# Editing a nanobody against a Streptomyces MRM3-like protein

The target is an MRM3-like substrate binding domain-containing protein from Streptomyces, possibly just one domain of it: MTPIDAIKDPRIATARSLATRAGRDAAGLCLVEGPSLIRQARAAGARLAYVLTSVDATGDDPSLHAELCDAHMPVHTVRAGLLRKITGGAKPVDWLAVAHLPAPCSTVAPAGSPTRRPR

The starting binder is a 124-residue nanobody: QVQLVESGGGLVQPGGSLRLSCAASGFTLSYLNVGWFRQDPGKEREFVAALVDFKGTPAYADSVKGRFTISRDNAKNTLYLQMNNPKPEDTAVYYCARSRLLSSSVRASRYDYWGQGTQVTVSS

The predicted pose of the binder on its target:
């Protein structure tokens, strides 16, 4: 199976859109970084949509890969470096999951309020 | 609408205590990192404390370890910072924040939902 190598691939584009508040809110999705937090998300009953793993890290957590495979979770291998571009971190990112946020329960009017972002 | 509203700031004496609250609406606290940052005028925002996983595992800046305690109440969807034995150096505007993703990183650049802040002043 060929690793995802294009930053415009729909699965990469969706994950990149989750870097913004608007993208997360519109999709009802969020990102989970790393195999430990992915395991915790599953143990907590969070619904994963799919998992991305770097091609050069596929062998470093074979039990997580097997667990996801047994659960019929979509796991997509991506070329080295693509996941770091999604998260914006300086260090390599080897595992990244796209998870469903719980349904919003708020009845408060939608956000139109300005929000300040630290610089 | 996602909102984070801080309260509980004010004047406190060194060695006293103060509890900050952050009421969250429009999202569930456990699915993204939530935390506290602080800022002096003219300086960068500084990490204070965050919950960094689904279980609510805390991470603290070295400068506050043993004095401050972060916690959450999932039923009230509220994040807390218990400030024990505050020092004059803890004087700042304290911000509640939510991350862009769930990650073990506590860098401020990973956070893009911010409250308006609450002033904490520790008398000298």
């Amino acid at each position: 199976m060929t690793p995802i190598d294009a930053i415009k691939d729909p699965r990469i584009a969706t994950a990149r859109s989750l870097a913004t508040r608007a993208g997360r809110d519109a999709a009802g999705l969020c990102l989970v970084e790393g195999p430990s937090l992915i395991r915790q998300a599953r143990a907590a009953g969070a619904r994963l949509a799919y998992v991305l793993t770097s091609v050069d890290a596929t062998g470093d957590d074979p039990s997580l890969h097997a667990e996801l495979c047994d659960a019929h979770m979509p796991v997509h291998t991506v070329r080295a470096g693509l996941l770091r571009k999604i998260t914006g971190g300086a260090k390599p990112v080897d595992w990244l999951a796209v998870a469903h946020l719980p349904a919003p329960c708020s009845t408060v009017a939608p956000a139109g309020s300005p929000t300040r972002r630290p610089r | 609408q996602v909102q984070l509203v801080e309260s509980g700031g004010g004047l406190v004496q060194p060695g006293g205590s103060l509890r900050l609250s952050c009421a969250a609406s429009g999202f569930t606290l456990s699915y993204l990192n939530v935390g506290w940052f602080r800022q002096d005028p003219g300086k960068e925002r500084e990490f204070v404390a965050a919950l960094v996983d689904f279980k609510g595992t805390p991470a603290y800046a070295d400068s506050v370890k043993g004095r401050f305690t972060i916690s959450r109440d999932n039923a009230k969807n509220t994040l807390y910072l218990q400030m024990n034995n505050p020092k004059p150096e803890d004087t700042a505007v304290y911000y509640c924040a939510r991350s862009r993703l769930l990650s073990s990183s506590v860098r401020a650049s990973r956070y893009d939902y911010w409250g308006q802040g609450t002033q904490v002043t520790v008398s000298s």

Numbering runs sequentially along each chain, not by an antibody scheme. The site includes a target strand, C30 to E33, a charged helical patch at R21, R24 and D25, a helical stretch from L37 to A44, and loop residues such as A46 and L101 to C105. The nanobody's CDR3 pairs with the strand and reaches the charged patch, CDR2 lies against target Q40, and CDR1 meets target C30 and the loops.

All structures here are computer models, and every binding effect is predicted from them rather than measured. Each trial edits the best design so far, the incumbent, and is compared with it.

## 1. R98I + Y113E

In CDR3, R98 sits near the like charge of target R24, while Y113 rests against target R21 and hydrogen-bonds to D25. With both edits, predicted binding drops, and the starting design remains the incumbent.

I98 makes no steady contact. E113 forms a salt bridge with target R21 but gives up D25, and the pose shifts. Better charge matching may not repay the loss of the tyrosine, though either edit could be responsible.

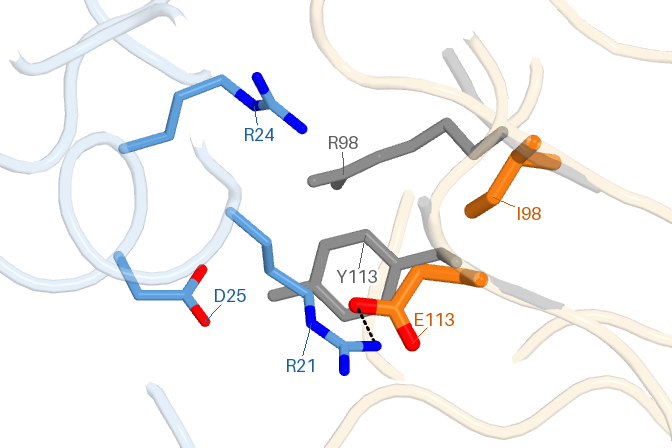
R98I + Y113E near target R21, R24 and D25, with old side chains gray, new ones orange and target residues blue. In every panel, a dashed line is a polar contact in that particular model; the text follows the consensus of the predictions, so the two can differ.

## 2. F54W

F54 in CDR2 lies against target Q40, A41 and A44, and its backbone hydrogen-bonds to Q40. Introducing tryptophan leaves predicted affinity about the same, so the edit is not kept.

W54 reaches target A46 but loses Q40, and binder Y31 loses its own contact with A46. The larger ring seems merely to trade contacts.

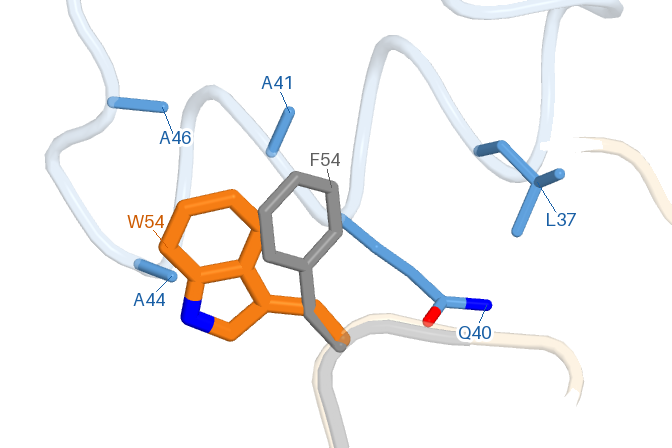
F54W beside target L37, Q40, A41, A44 and A46.

## 3. Y111F

Y111 in CDR3 has no steady contact with the target. Predicted binding with Y111F improves, and this becomes the incumbent.

F111 makes no steady contact either, and binder R100 stops leaning on target R24. The contacts do not explain the gain; removing the hydroxyl may affect how the loop sits.

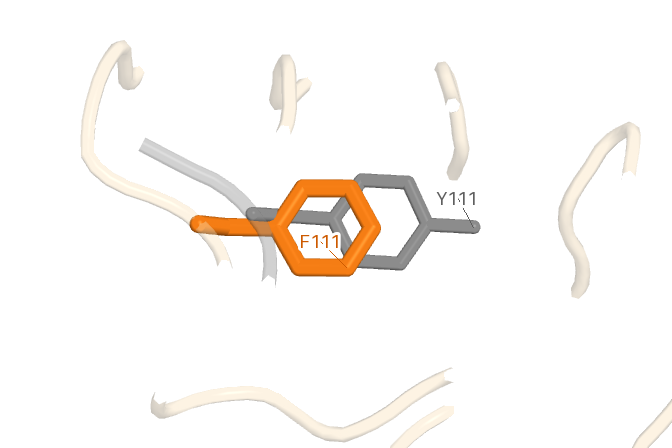
Y111F, with no target residue close enough to draw.

## 4. F54I + D112T

F54 contacts target Q40 and A41, while D112 in CDR3 touches target R21 and forms a salt bridge with R24. With this pair, modelled binding rises, and both edits carry forward.

I54 keeps the backbone bond to Q40 and fits against Q40, A41 and A44. T112 retains R21 but loses the salt bridge. The pose shifts, letting binder T28 and Y31 hydrogen-bond to the backbone of target A103 and A44, respectively, and moving binder R98 away from R24. A compact branched side chain plausibly suits the alanine-rich helix, but neither edit is tested alone.

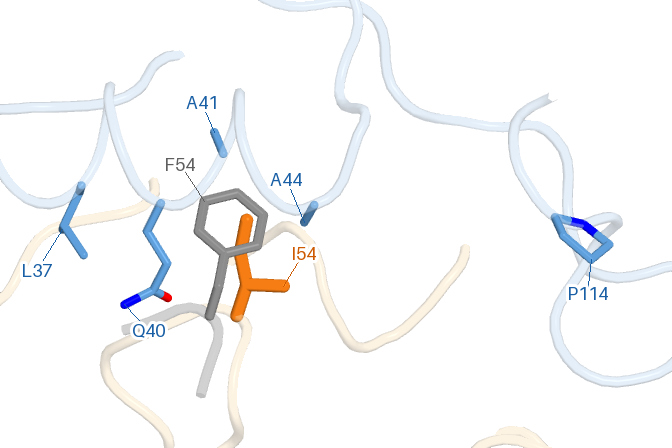
F54I beside target L37, Q40, A41 and A44.

## 5. L29I

L29 in CDR1 makes no lasting target contact. Introducing isoleucine lowers predicted affinity, and the incumbent stands.

I29 also stays off the target, yet the pose shifts. Binder R100 loses its bonds to target G23, D25 and L31, and binder R98 returns toward R24. Branching nearer the backbone may reshape CDR1, with effects that spread across the interface.

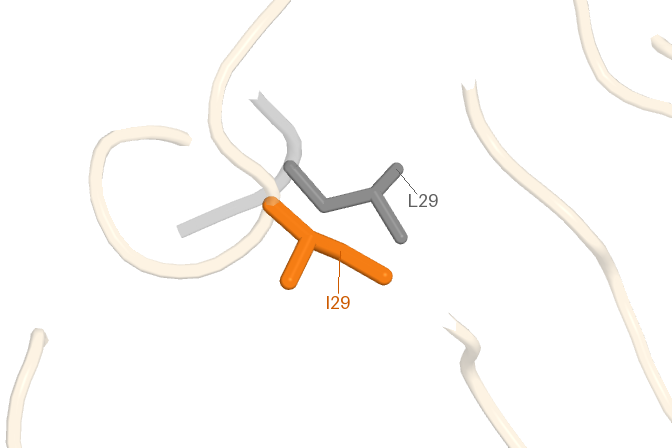
L29I, with no target residue within drawing range.

## 6. L32I + S103G

Binder L32 in CDR1 touches target C30 and L101, and S103 in CDR3 hydrogen-bonds to target E33. Predicted binding with the pair worsens sharply, and it is discarded.

The model finds no reliable placement, so there are no new contacts to read. Glycine removes a hydroxyl and may loosen the strand-pairing segment, while isoleucine may fit CDR1 poorly. Either could contribute.

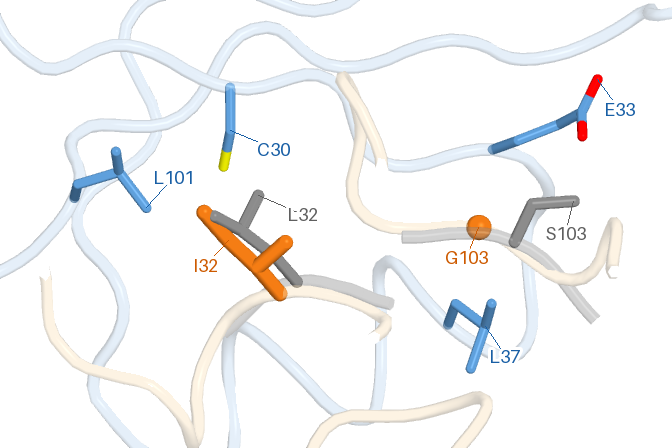
L32I + S103G laid onto the incumbent's pose, near target C30, E33, L37 and L101.

## 7. Y113D

Y113 lies against target D25 and hydrogen-bonds to it. With aspartate there, computed binding drops, so the tyrosine stays.

D113 forms salt bridges with target R21 and R24, but its D25 contact is gone, as is the bridge from binder R100 to D25. The patch contains an acid as well as arginines, which may be why a neutral hydrogen-bonding ring suits it better than another carboxylate.

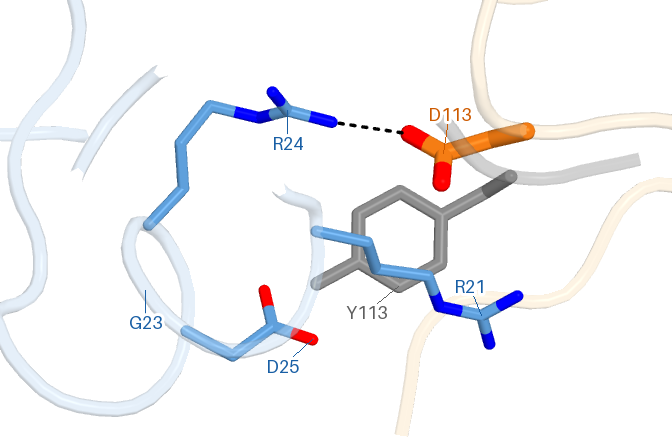
Y113D among target R21, G23, R24 and D25.

## 8. S30G

S30 in CDR1 has no steady partner on the target. Introducing glycine keeps predicted affinity roughly level, and the incumbent is unchanged.

G30 makes no steady contact either. In this background, the serine side chain appears dispensable.

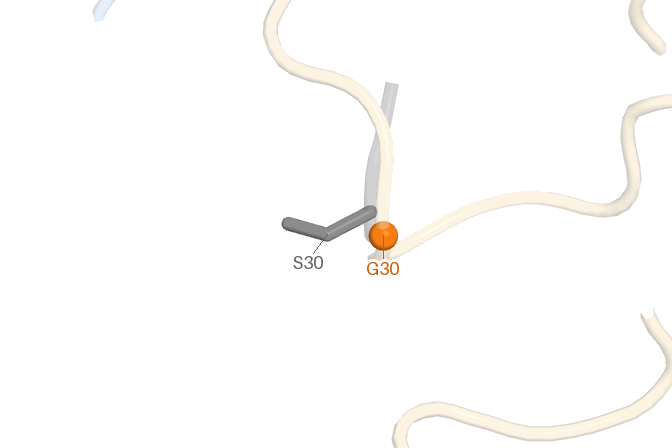
S30G, with no target residue near enough to show.

## 9. V52Y + I54Y

In CDR2, V52 grazes target L37, and I54 sits against target Q40, A41 and A44. Predicted binding with two tyrosines worsens greatly, and neither is kept.

No dependable pose emerges. Since position 54 has accommodated phenylalanine and tryptophan, size there is an unconvincing explanation by itself. Crowding at 52, or from both rings together, is plausible.

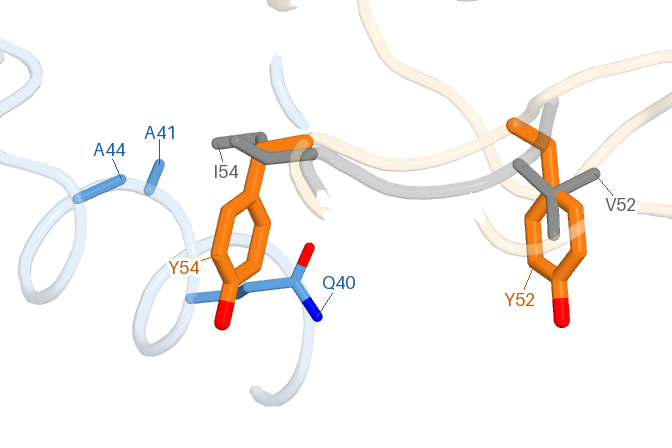
V52Y + I54Y laid onto the incumbent's pose, beside target Q40, A41 and A44.

## 10. S103T + A108L

In CDR3, S103 hydrogen-bonds to target E33, and A108 just brushes target R21. With these edits, modelled binding drops, and both are left behind.

T103 preserves the bond to E33, while L108 finds no steady partner. The contacts say little about the loss; added bulk at either position might disturb the loop.

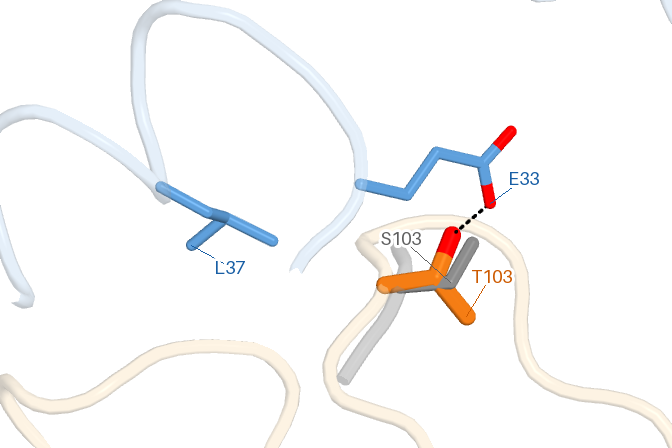
S103T next to target E33 and L37.

## 11. Y31F + V34M + T112D

Y31 in CDR1 touches target A46 and P102 and hydrogen-bonds to the backbone of A44. Nearby V34 has no steady target contact, and T112 rests against target R21. Introducing all three edits raises predicted affinity, giving a new incumbent.

F31 keeps A46 and P102 without the hydrogen bond, and M34 stays off the target. The restored D112 bridges to target R24 and bonds to R21 through its backbone, as the pose shifts. A nonpolar ring and a well-placed acid both make chemical sense, but credit cannot be divided. The reversal also suggests that threonine need not have driven the gain in trial 4.

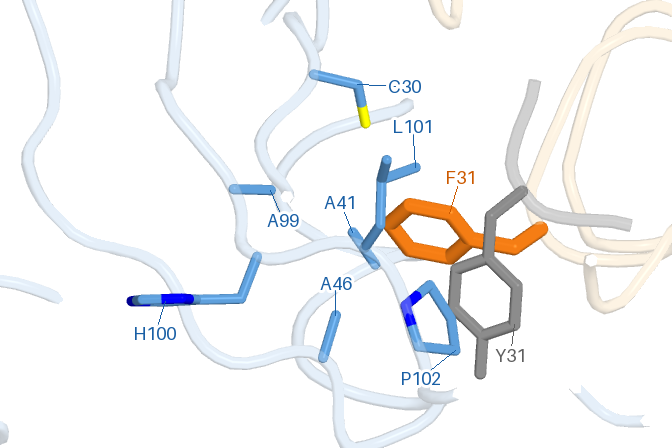
Y31F near target C30, A41, A46, L101 and P102.

## 12. S104T

S104 in CDR3 makes only glancing contact with target L37. Predicted binding with threonine holds, and the edit is not adopted.

T104 sits more fully against L37, presumably through its added methyl, but this brings no evident benefit.

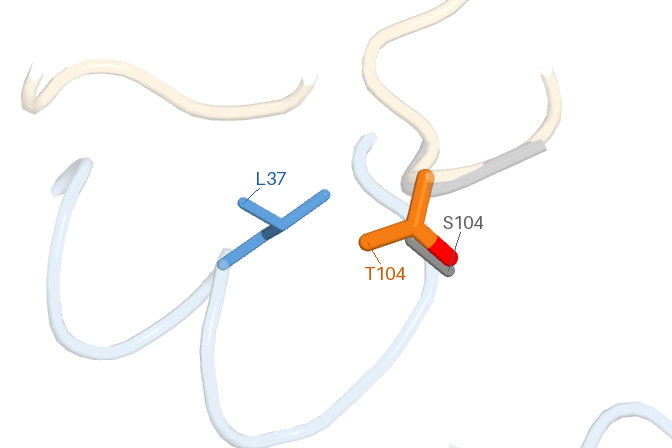
S104T beside target L37.

## 13. S30G

S30 still has no steady target contact, but the incumbent now carries the edits from trial 11. With glycine here, modelled binding rises, and the edit carries forward.

G30 itself stays off the target, while neighbouring F31 gains contact with target V32. Glycine's backbone freedom may help the ring settle in. The same edit was neutral beside Y31, so its value seems to depend on the background.

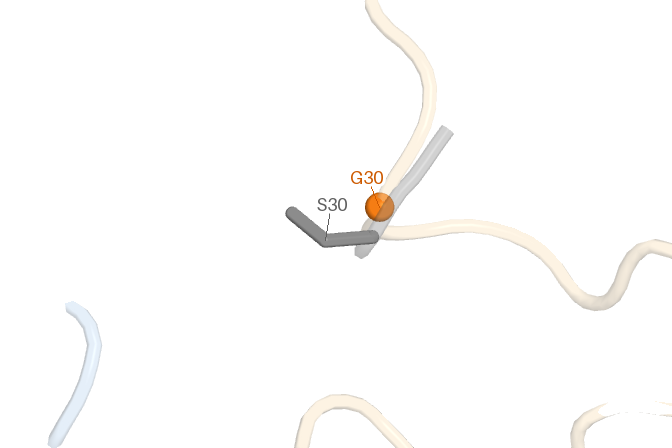
S30G, with no target residue close enough to appear.

## 14. F27Q + L102N + S103R

F27 in CDR1 skims target P104 and C105. Binder L102 pairs its backbone with target L31 and E33 and lays its side chain against V32 and L37, while S103 hydrogen-bonds to E33. Introducing the three edits lowers predicted affinity steeply, and the incumbent stands.

Q27 touches target L101. N102 keeps the backbone pairing and adds a bond to the backbone of target L31, but loses L37. R103 bridges to E33 while binder R110 loses its bridge there, so one arginine effectively replaces another. Losing leucine's nonpolar fit is a likely cost, though it is not isolated.

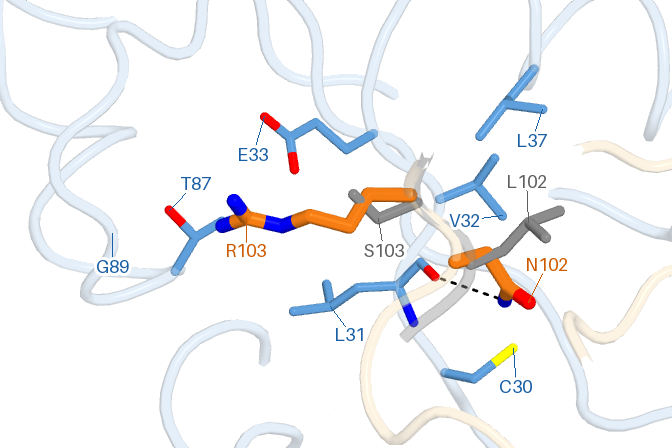
L102N + S103R along target C30 to E33, with L37, T87 and G89 nearby.

## 15. R100L

In this incumbent, R100 of CDR3 only brushes target L18, A19, R24 and T87. Predicted binding with leucine worsens, so arginine stays.

L100 makes similarly faint contacts, without T87, and binder Y113 loses its hydrogen bond to target D25. The arginine may help by organizing its neighbours.

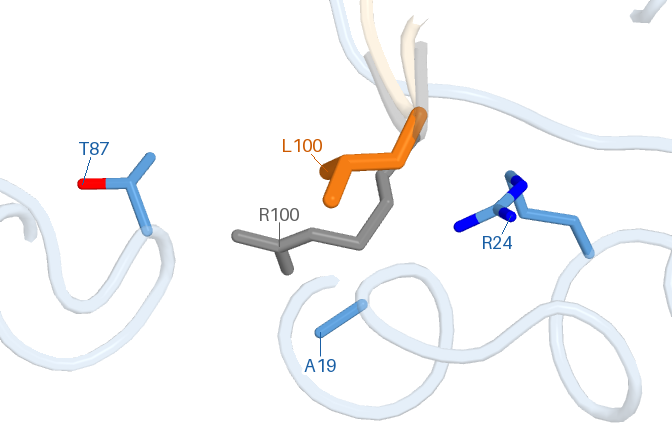
R100L near target A19, R24 and T87.

## 16. K55S + L102F + D112Q

K55 in CDR2 touches target Q40, binder L102 pairs with the target strand and contacts V32 and L37, and D112 bridges to target R24. With all three replaced, computed binding drops heavily, and the variant is discarded.

The model cannot place it with confidence. Phenylalanine may be too large for leucine's space, but the other edits also shorten one contacting side chain and neutralize another, leaving the cause unresolved.

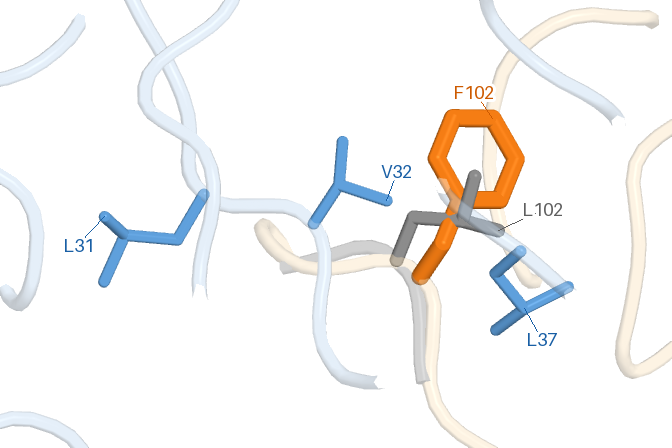
L102F laid onto the incumbent's pose, beside target L31, V32 and L37.

## 17. R100P + Y113D

R100 lightly touches target L18, A19, R24 and T87, while Y113 rests on target R21 and bonds to D25. Introducing this pair lowers predicted affinity by a wide margin, and it is not kept.

P100 contacts target R24, and D113 again bridges to R21 and R24 at the expense of D25. Y113D was already unfavorable in an earlier background, and proline may add strain just before the strand-pairing segment.

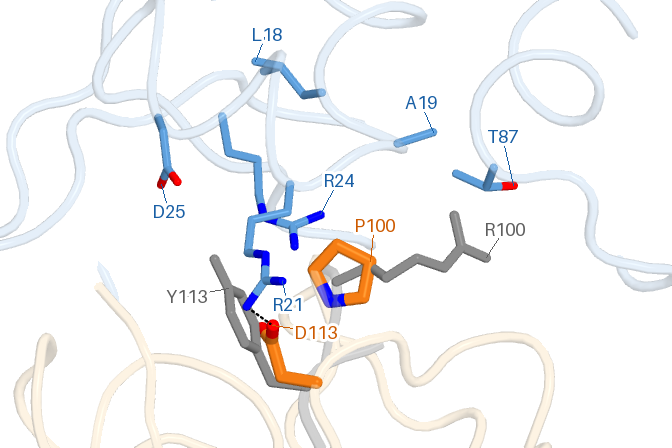
R100P + Y113D among target L18, A19, R21, R24, D25 and T87.

## The final design and what the target wants

The best design comes from trial 13: QVQLVESGGGLVQPGGSLRLSCAASGFTLGFLNMGWFRQDPGKEREFVAALVDIKGTPAYADSVKGRFTISRDNAKNTLYLQMNNPKPEDTAVYYCARSRLLSSSVRASRFDYWGQGTQVTVSS

It carries S30G + Y31F + V34M + F54I + Y111F, with D112 back as it began. Its predicted binding is far better than the start's, and its interface is modelled with confidence.

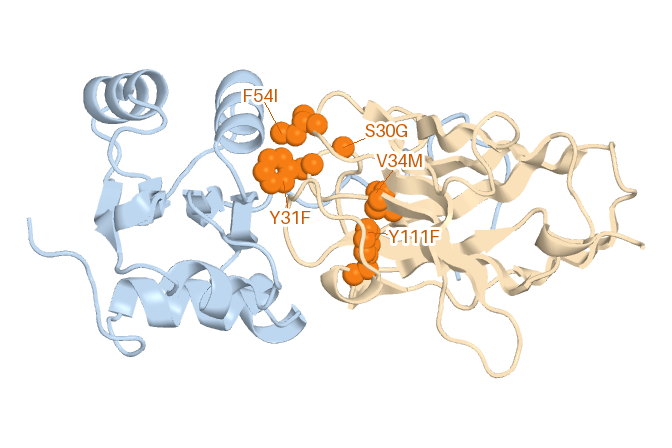
The final complex, with the target pale blue, the binder pale orange and side chains that differ from the start as orange spheres.

The predictions favor keeping CDR3 paired with the target strand. Binder L102 supplies backbone bonds to target L31 and E33 and an aliphatic side chain for V32 and L37, with binder L101 against target L31. A small hydroxyl at 103 and an arginine at 110 serve target E33. Every variant altering 102 or 103 fares worse, though always with other edits present.

In CDR1, they favor a nonpolar ring at 31 against target C30, V32, A41, A46 and P102, with glycine before it and leucine after. In CDR2, hydrophobic I54 covers target Q40 and A41, while D53 and K55 also engage Q40. At the charged patch, the favored arrangement is an acid at 112 for target R24, although threonine is tolerated, and tyrosine at 113 for R21 and D25.

The predictions argue against an acid at 113 despite its salt bridges, against paired tyrosines at 52 and 54, and against polar or bulkier replacements at 102, with the caveat that these last came in combinations. They also favor retaining L29, R100 and F111, which matter despite little or no direct contact with the target.